# Fitting a nanobody to a fungal A/B barrel protein

A proline sat in a loop just past the end of a helix, offering its ring as a small nonpolar knob among polar neighbors. It belonged to our target, a stress-response A/B barrel domain-containing protein from Kickxellaceae. Every structure and outcome here came from prediction rather than measurement.

The target: MSAAAKPFVHIVLLAVKPSAPAALVAEVERELNALAQHIPCVLSARCGRTVTQRGRQYTHGLVVELQARDQLQAYADHPAHQAVLAKIAQITGEPSLAIDF

The starting nanobody: EVQVVESGGGLVQPGGSLRLSCAASGFSLSRPGSKVAWYRQAPGNQHERVAIITLDGSTLYRDSVKGRFTISRDNAKNTGYLQMNSLKSEDTAVYYCATIWTSTDGPSEREEYWGQGTQVTVSS

Structure prediction before any mutation:
Amino acid sequence: MSAAAKPFVHIVLLAVKPSAPAALVAEVERELNALAQHIPCVLSARCGRTVTQRGRQYTHGLVVELQARDQLQAYADHPAHQAVLAKIAQITGEPSLAIDF
Amino acid sequence: EVQVVESGGGLVQPGGSLRLSCAASGFSLSRPGSKVAWYRQAPGNQHERVAIITLDGSTLYRDSVKGRFTISRDNAKNTGYLQMNSLKSEDTAVYYCATIWTSTDGPSEREEYWGQGTQVTVSS
């Protein structure tokens, strides 16, 4: 028996600065890709660099799937998310975009 | 073959306690990216997640059970648990254990294995 309810999808676009240290950028990428390992409500998470020039200033995309919409706050408040968010602030110089559905 | 087997259900009076067990075989609960979750389904309702725990011990509970239920895992026994205290009639349901793995890098992958369920009945 599967919990087949449609997941809540959280999409974030990040504008990583060209001057950001490569090692810190790689660390953020790894931690974003590991969110499902550490955060109970995260069904899946995938972070990647854009491979096209159509993203305007945005260099990276993140897709996070949550069990349900009412878990977005639990995701946002989780220590693993807060820790990587602090690192994101160091490597970005402008607000990220988020779309949820 | 992966098997998930629940046990510990039964009939209990309101205010009582039960401890559910979730024995896994063919799948290691120590695997990076693994989670144990408990779901329940009452007749006529969709099933709902009651509690979930990650390998590193992070937990999330449904609001209606917070403070009364405790999810845990014993990785050496490859077993998950749900301690249910202060049971109410609204907790009556079939309880299912799910073992879940999600990939830790590379393409996003997910595996879910479900048990057959164990009945919990809370009745005066």

Numbering ran sequentially along each chain, not by an antibody scheme. That made the proline Pro40, and around it gathered the binder's CDR2 residues Ile52, Thr54, Ser58 and Leu60. Lys35 of CDR1 hydrogen-bonded to the nearby target backbone, CDR3 lay against target Ala36, Gln37 and Leu43, and the framework met the target's N-terminus. Each variant was compared with the reference, meaning the best design so far.

## 1. L60E and T104V

Our model estimated that L60E with T104V diminished binding. Binder Leu60 had rested on target Pro40 and Cys41, and Thr104 on target Gln37, but the variant could not be placed reliably. A carboxylate would plausibly suit that nonpolar patch poorly, although either mutation could have been responsible.

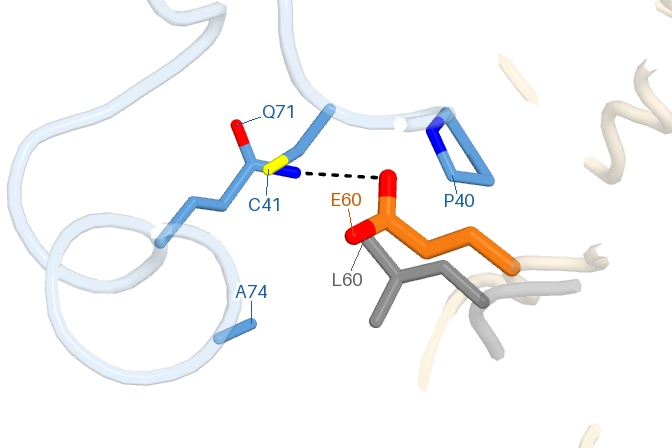
L60E beside target Pro40 and Cys41, with the old side chain gray, the new one orange and target residues blue. These views use one predicted model apiece and draw its polar contacts as dashes; a bond that most other predictions lack is treated as absent in the text.

## 2. L60Y

With L60Y engineered in, the binder was predicted to be a looser partner. No dependable pose emerged. Tyrosine kept plenty of nonpolar surface, so its bulk or its hydroxyl may have fitted badly where leucine had met target Pro40 and Cys41.

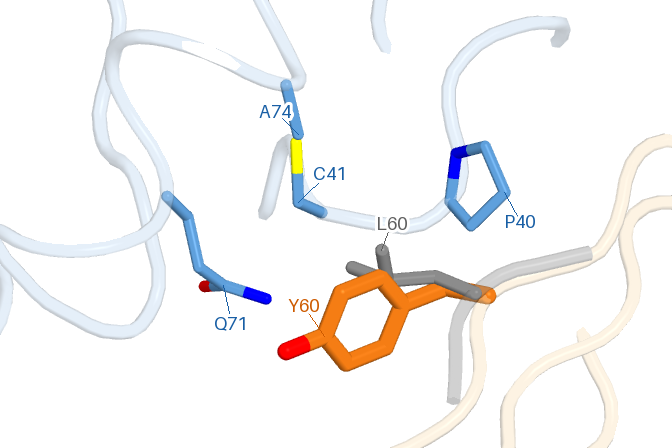
L60Y near target Pro40, Cys41, Gln71 and Ala74.

## 3. T104Y

With T104Y included, the binder was expected to underperform the reference. The compact threonine in CDR3 had leaned on target Gln37. Perhaps an aromatic ring needed more room than the helix allowed, but its position was too uncertain to tell.

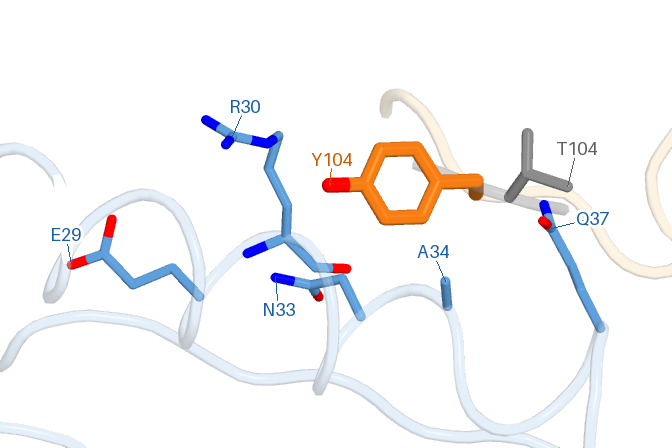
T104Y near target Asn33, Ala34 and Gln37.

## 4. D56N and T102F

The variant carrying D56N and T102F engaged the target less strongly than the reference in the model. Binder Asp56 had hydrogen-bonded to target His38, while Thr102 had sat against target Ala36. One mutation removed a charge and the other added bulk, and with no trustworthy pose the cause stayed open.

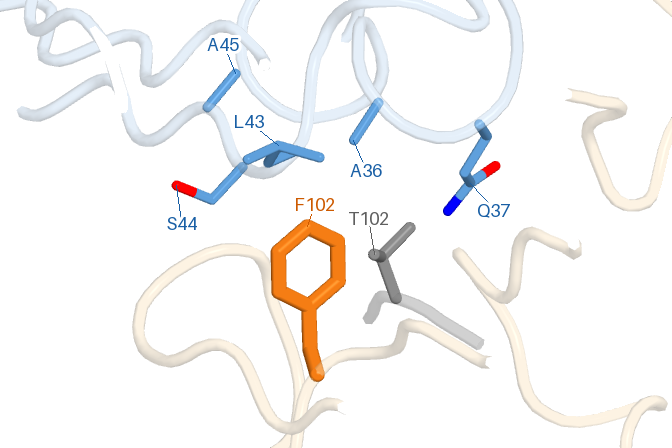
T102F near target Ala36, Gln37 and Leu43.

## 5. I52D and P107Y

The computed effect of I52D with P107Y on binding was detrimental. Binder Ile52 had covered part of target Pro40, whereas Pro107 had only grazed target Arg46. The new arrangement was unresolved. Putting a charge against the target's proline ring seemed costly, but so might removing a rigid proline from CDR3 have been.

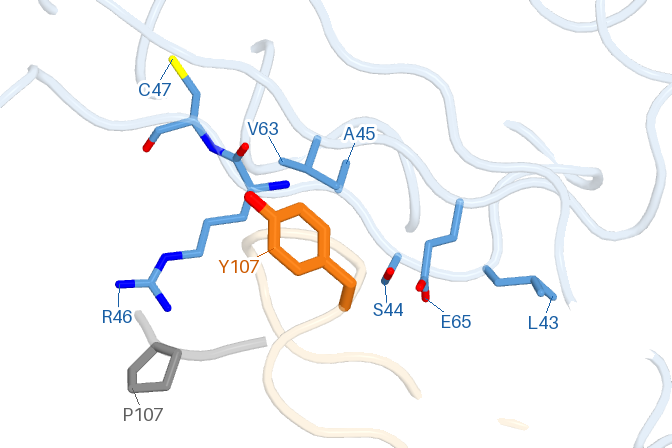
P107Y, with the variant laid onto the earlier design's pose, near target Ser44, Ala45 and Arg46.

## 6. D56H

Our model estimated that D56H weakened binding. It offered no convincing pose once the aspartate facing target His38 was gone. Histidine could also form hydrogen bonds, but its larger, mostly neutral ring was probably a poor substitute for a carboxylate.

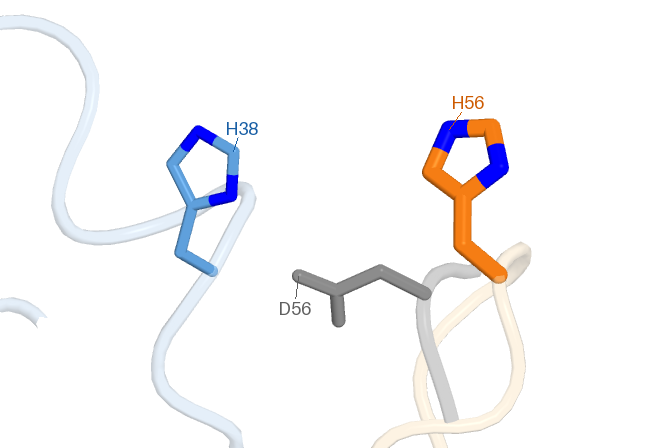
D56H beside target His38.

## 7. D56E and R110Y

Given D56E and R110Y, the binder was predicted to be an essentially unchanged partner. Glu56 kept the hydrogen bond to target His38 and added one to Gln37. Tyr110 still lay against target Leu43 but lacked arginine's bond to its backbone, and binder Arg49 lost its bond to target Gln71. Gains and losses may have cancelled, and the pair was not carried forward.

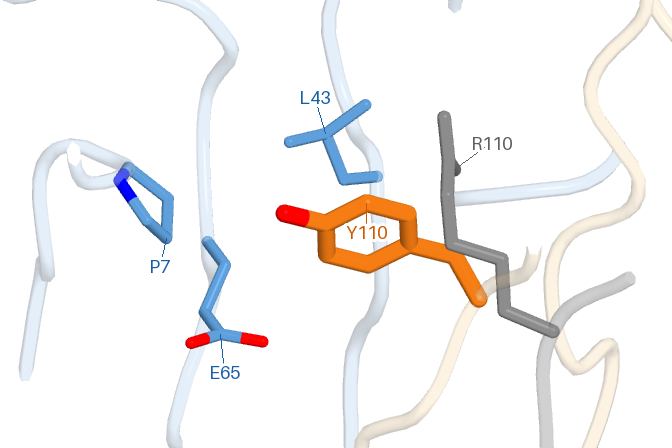
R110Y near target Pro7, Leu43 and Glu65.

## 8. D56S

As long as it carried D56S, the binder was expected to trail the reference. The model could not settle on a placement. Serine was smaller than aspartate, so bulk could not explain every setback here; loss of the acidic partner for target His38 was the likelier common thread.

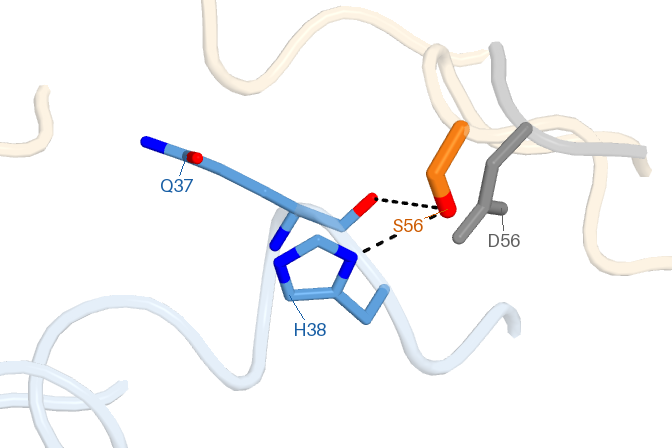
D56S beside target Gln37 and His38.

## 9. L60D and E112Y

The L60D and E112Y variant was computed to hold the target less firmly than the reference did. Binder Glu112 had merely brushed target Ser2 and Ala3, so suspicion fell on trading leucine for an acid at target Pro40 and Cys41. With paired mutations and no reliable pose, that remained an inference. The starting design was still the reference.

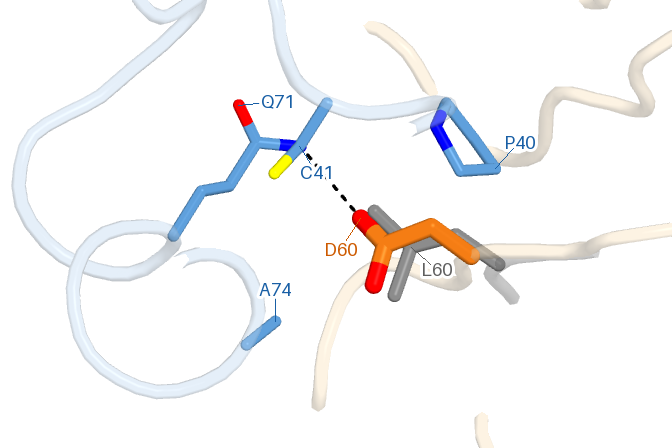
L60D near target Pro40, Cys41, Gln71 and Ala74.

## 10. S103G

The predicted effect of S103G on binding was strongly favorable. Neither serine nor glycine made much contact, but their CDR3 neighbors changed. The backbone of Thr102 gained a hydrogen bond to target Gln37, and Thr104 moved from Gln37 onto target Asn33 and Ala34. Glycine's backbone freedom may have let the loop settle along the helix, outweighing a lost bond from binder Lys35 to target Pro40. This variant became the reference.

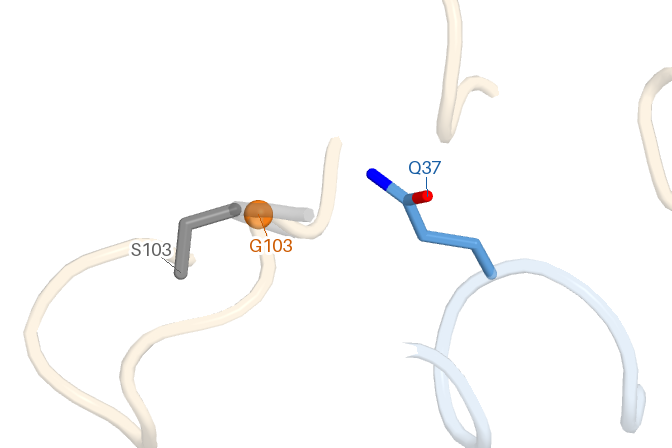
S103G beside target Gln37.

## 11. L60I

Our model estimated that L60I reduced binding. Isoleucine touched target Pro40 and Cys41 just as leucine had, so the contacts did not explain the result. Branching closer to the backbone may have altered the fit, and leucine stayed.

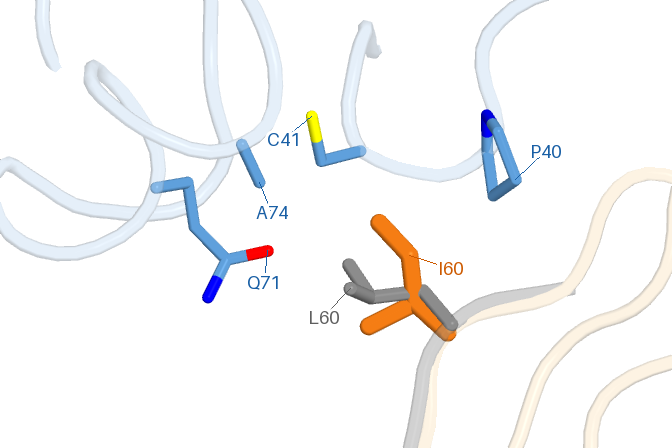
L60I near target Pro40, Cys41, Gln71 and Ala74.

## 12. D56E and D105R

With D56E and D105R built in, the binder was predicted to be a tighter partner. Glu56 preserved the hydrogen bond to target His38, and binder Lys35 regained its bond to the backbone of target Pro40. Curiously, Asp105 had formed a salt bridge with target Arg46, whereas Arg105 scarcely reached Ala45 and Arg46. The contacts gave no clear explanation, and neither mutation could be credited alone. Both entered the reference.

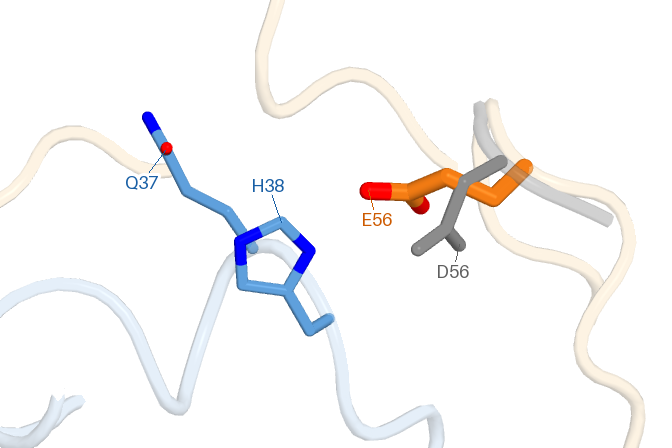
D56E beside target Gln37 and His38.

## 13. G33S and R105E

With G33S and R105E included, the binder was expected to fall far short of the reference. Ser33 pressed on target Gln37, which glycine had only skimmed, and Glu105 formed no salt bridge with target Arg46. Binder Thr102 exchanged its hydrogen bonds to target Ala36 and Gln37 for contacts with Leu43 and Ser44, while Thr104 left target Asn33. Either mutation might have drawn CDR3 away from the helix, and neither was kept.

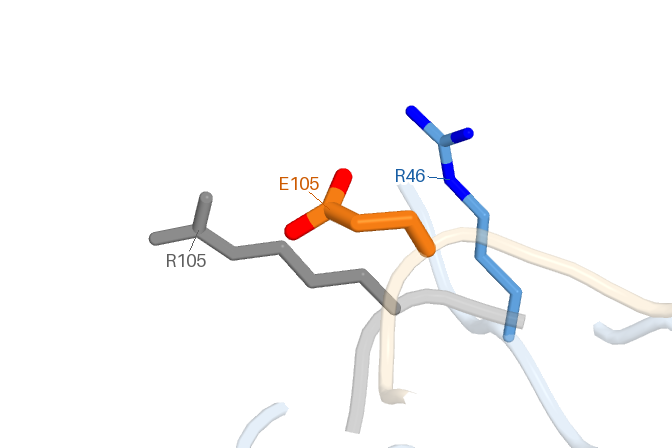
R105E beside target Arg46.

## 14. G106P

The G106P variant engaged the target much less strongly than the reference in the model. Binder Gly106 had made a main-chain hydrogen bond with target Ala45. Proline, with no amide hydrogen and little flexibility, lay against target Arg46 instead. Binder Lys35, Tyr39 and His47 also lost hydrogen bonding, suggesting a disturbance well beyond CDR3.

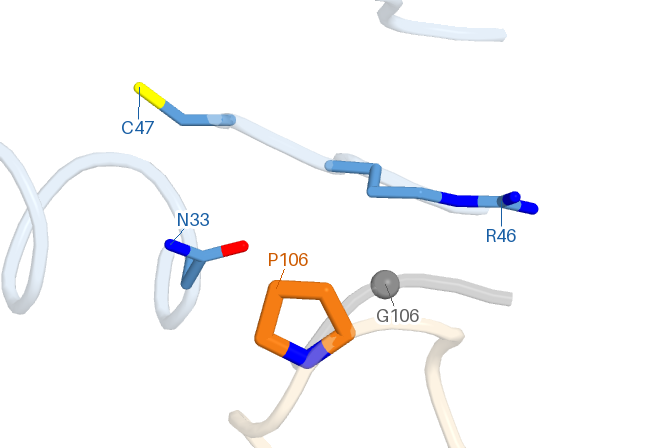
G106P, with the old binder laid onto the new pose, near target Asn33, Arg46 and Cys47.

## 15. P32N and T102V

The computed effect of P32N with T102V on binding was favorable. Binder position 32 stayed at the fringe of target Gln37. Val102 gave up threonine's hydrogen bond to target Ala36, but nestled against both Ala36 and Gln37 and kept its own backbone bond to Gln37. A nonpolar group of similar size may have suited that spot, although P32N could also have contributed. Both were carried forward.

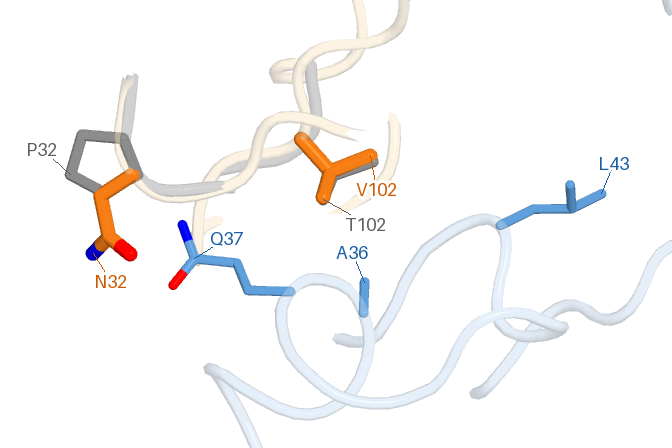
T102V and P32N near target Ala36, Gln37 and Leu43.

## 16. G106R

Our model estimated that G106R sharply diminished binding. The main-chain bond to target Ala45 disappeared again, and arginine made only glancing contact with target Arg46. Binder Val102 stopped packing against target Gln37, Pro107 left target Ser44, and His47 lost its bond to target Ser2. Since arginine retained an amide hydrogen, the problem shared with proline was probably crowding or backbone shape.

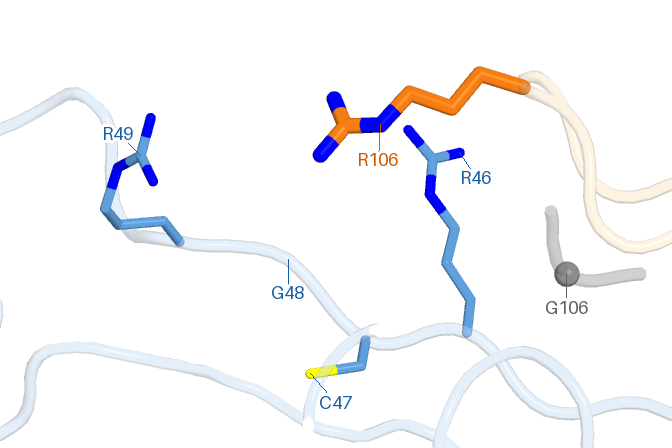
G106R, with the old binder laid onto the new pose, near target Arg46, Cys47 and Gly48.

## What this target wanted

The best design was variant 15, which carried P32N, D56E, T102V, S103G and D105R. It was predicted to bind far better than the start, with a confidently modelled interface.

Its sequence: EVQVVESGGGLVQPGGSLRLSCAASGFSLSRNGSKVAWYRQAPGNQHERVAIITLEGSTLYRDSVKGRFTISRDNAKNTGYLQMNSLKSEDTAVYYCATIWVGTRGPSEREEYWGQGTQVTVSS

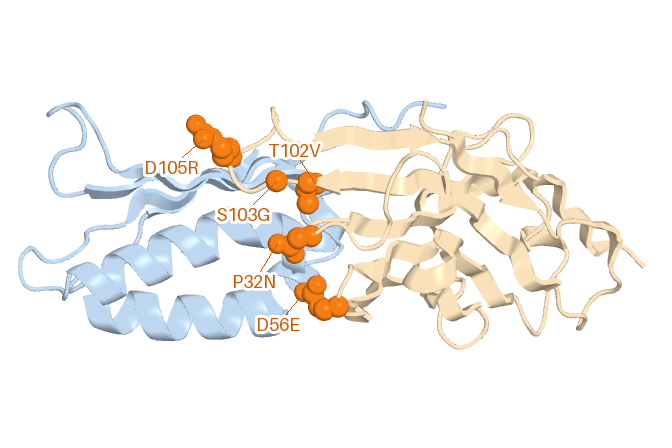
The final complex, with the target pale blue, the binder pale orange and side chains that differ from the start as orange spheres.

Around target Pro40, the predictions favored a largely nonpolar cradle that included binder Ile52 and Leu60, with leucine preferred even to isoleucine at position 60. Facing target His38, they favored aspartate or glutamate at binder position 56. Binder Lys35 and Arg110 bonded to the target backbone, while the framework met target Met1, Gln67 and Gln71, although none of these binder positions was tested alone.

In CDR3, the predictions favored small residues: glycine at 103, compact side chains at 102 and 104 against the helix, and glycine at 106 for main-chain pairing with target Ala45. They argued against replacing Gly106, putting tyrosine at 60 or 104, and removing the acid at 56. More tentatively, since those mutations came in pairs, they disfavored acids against the proline ring where we began.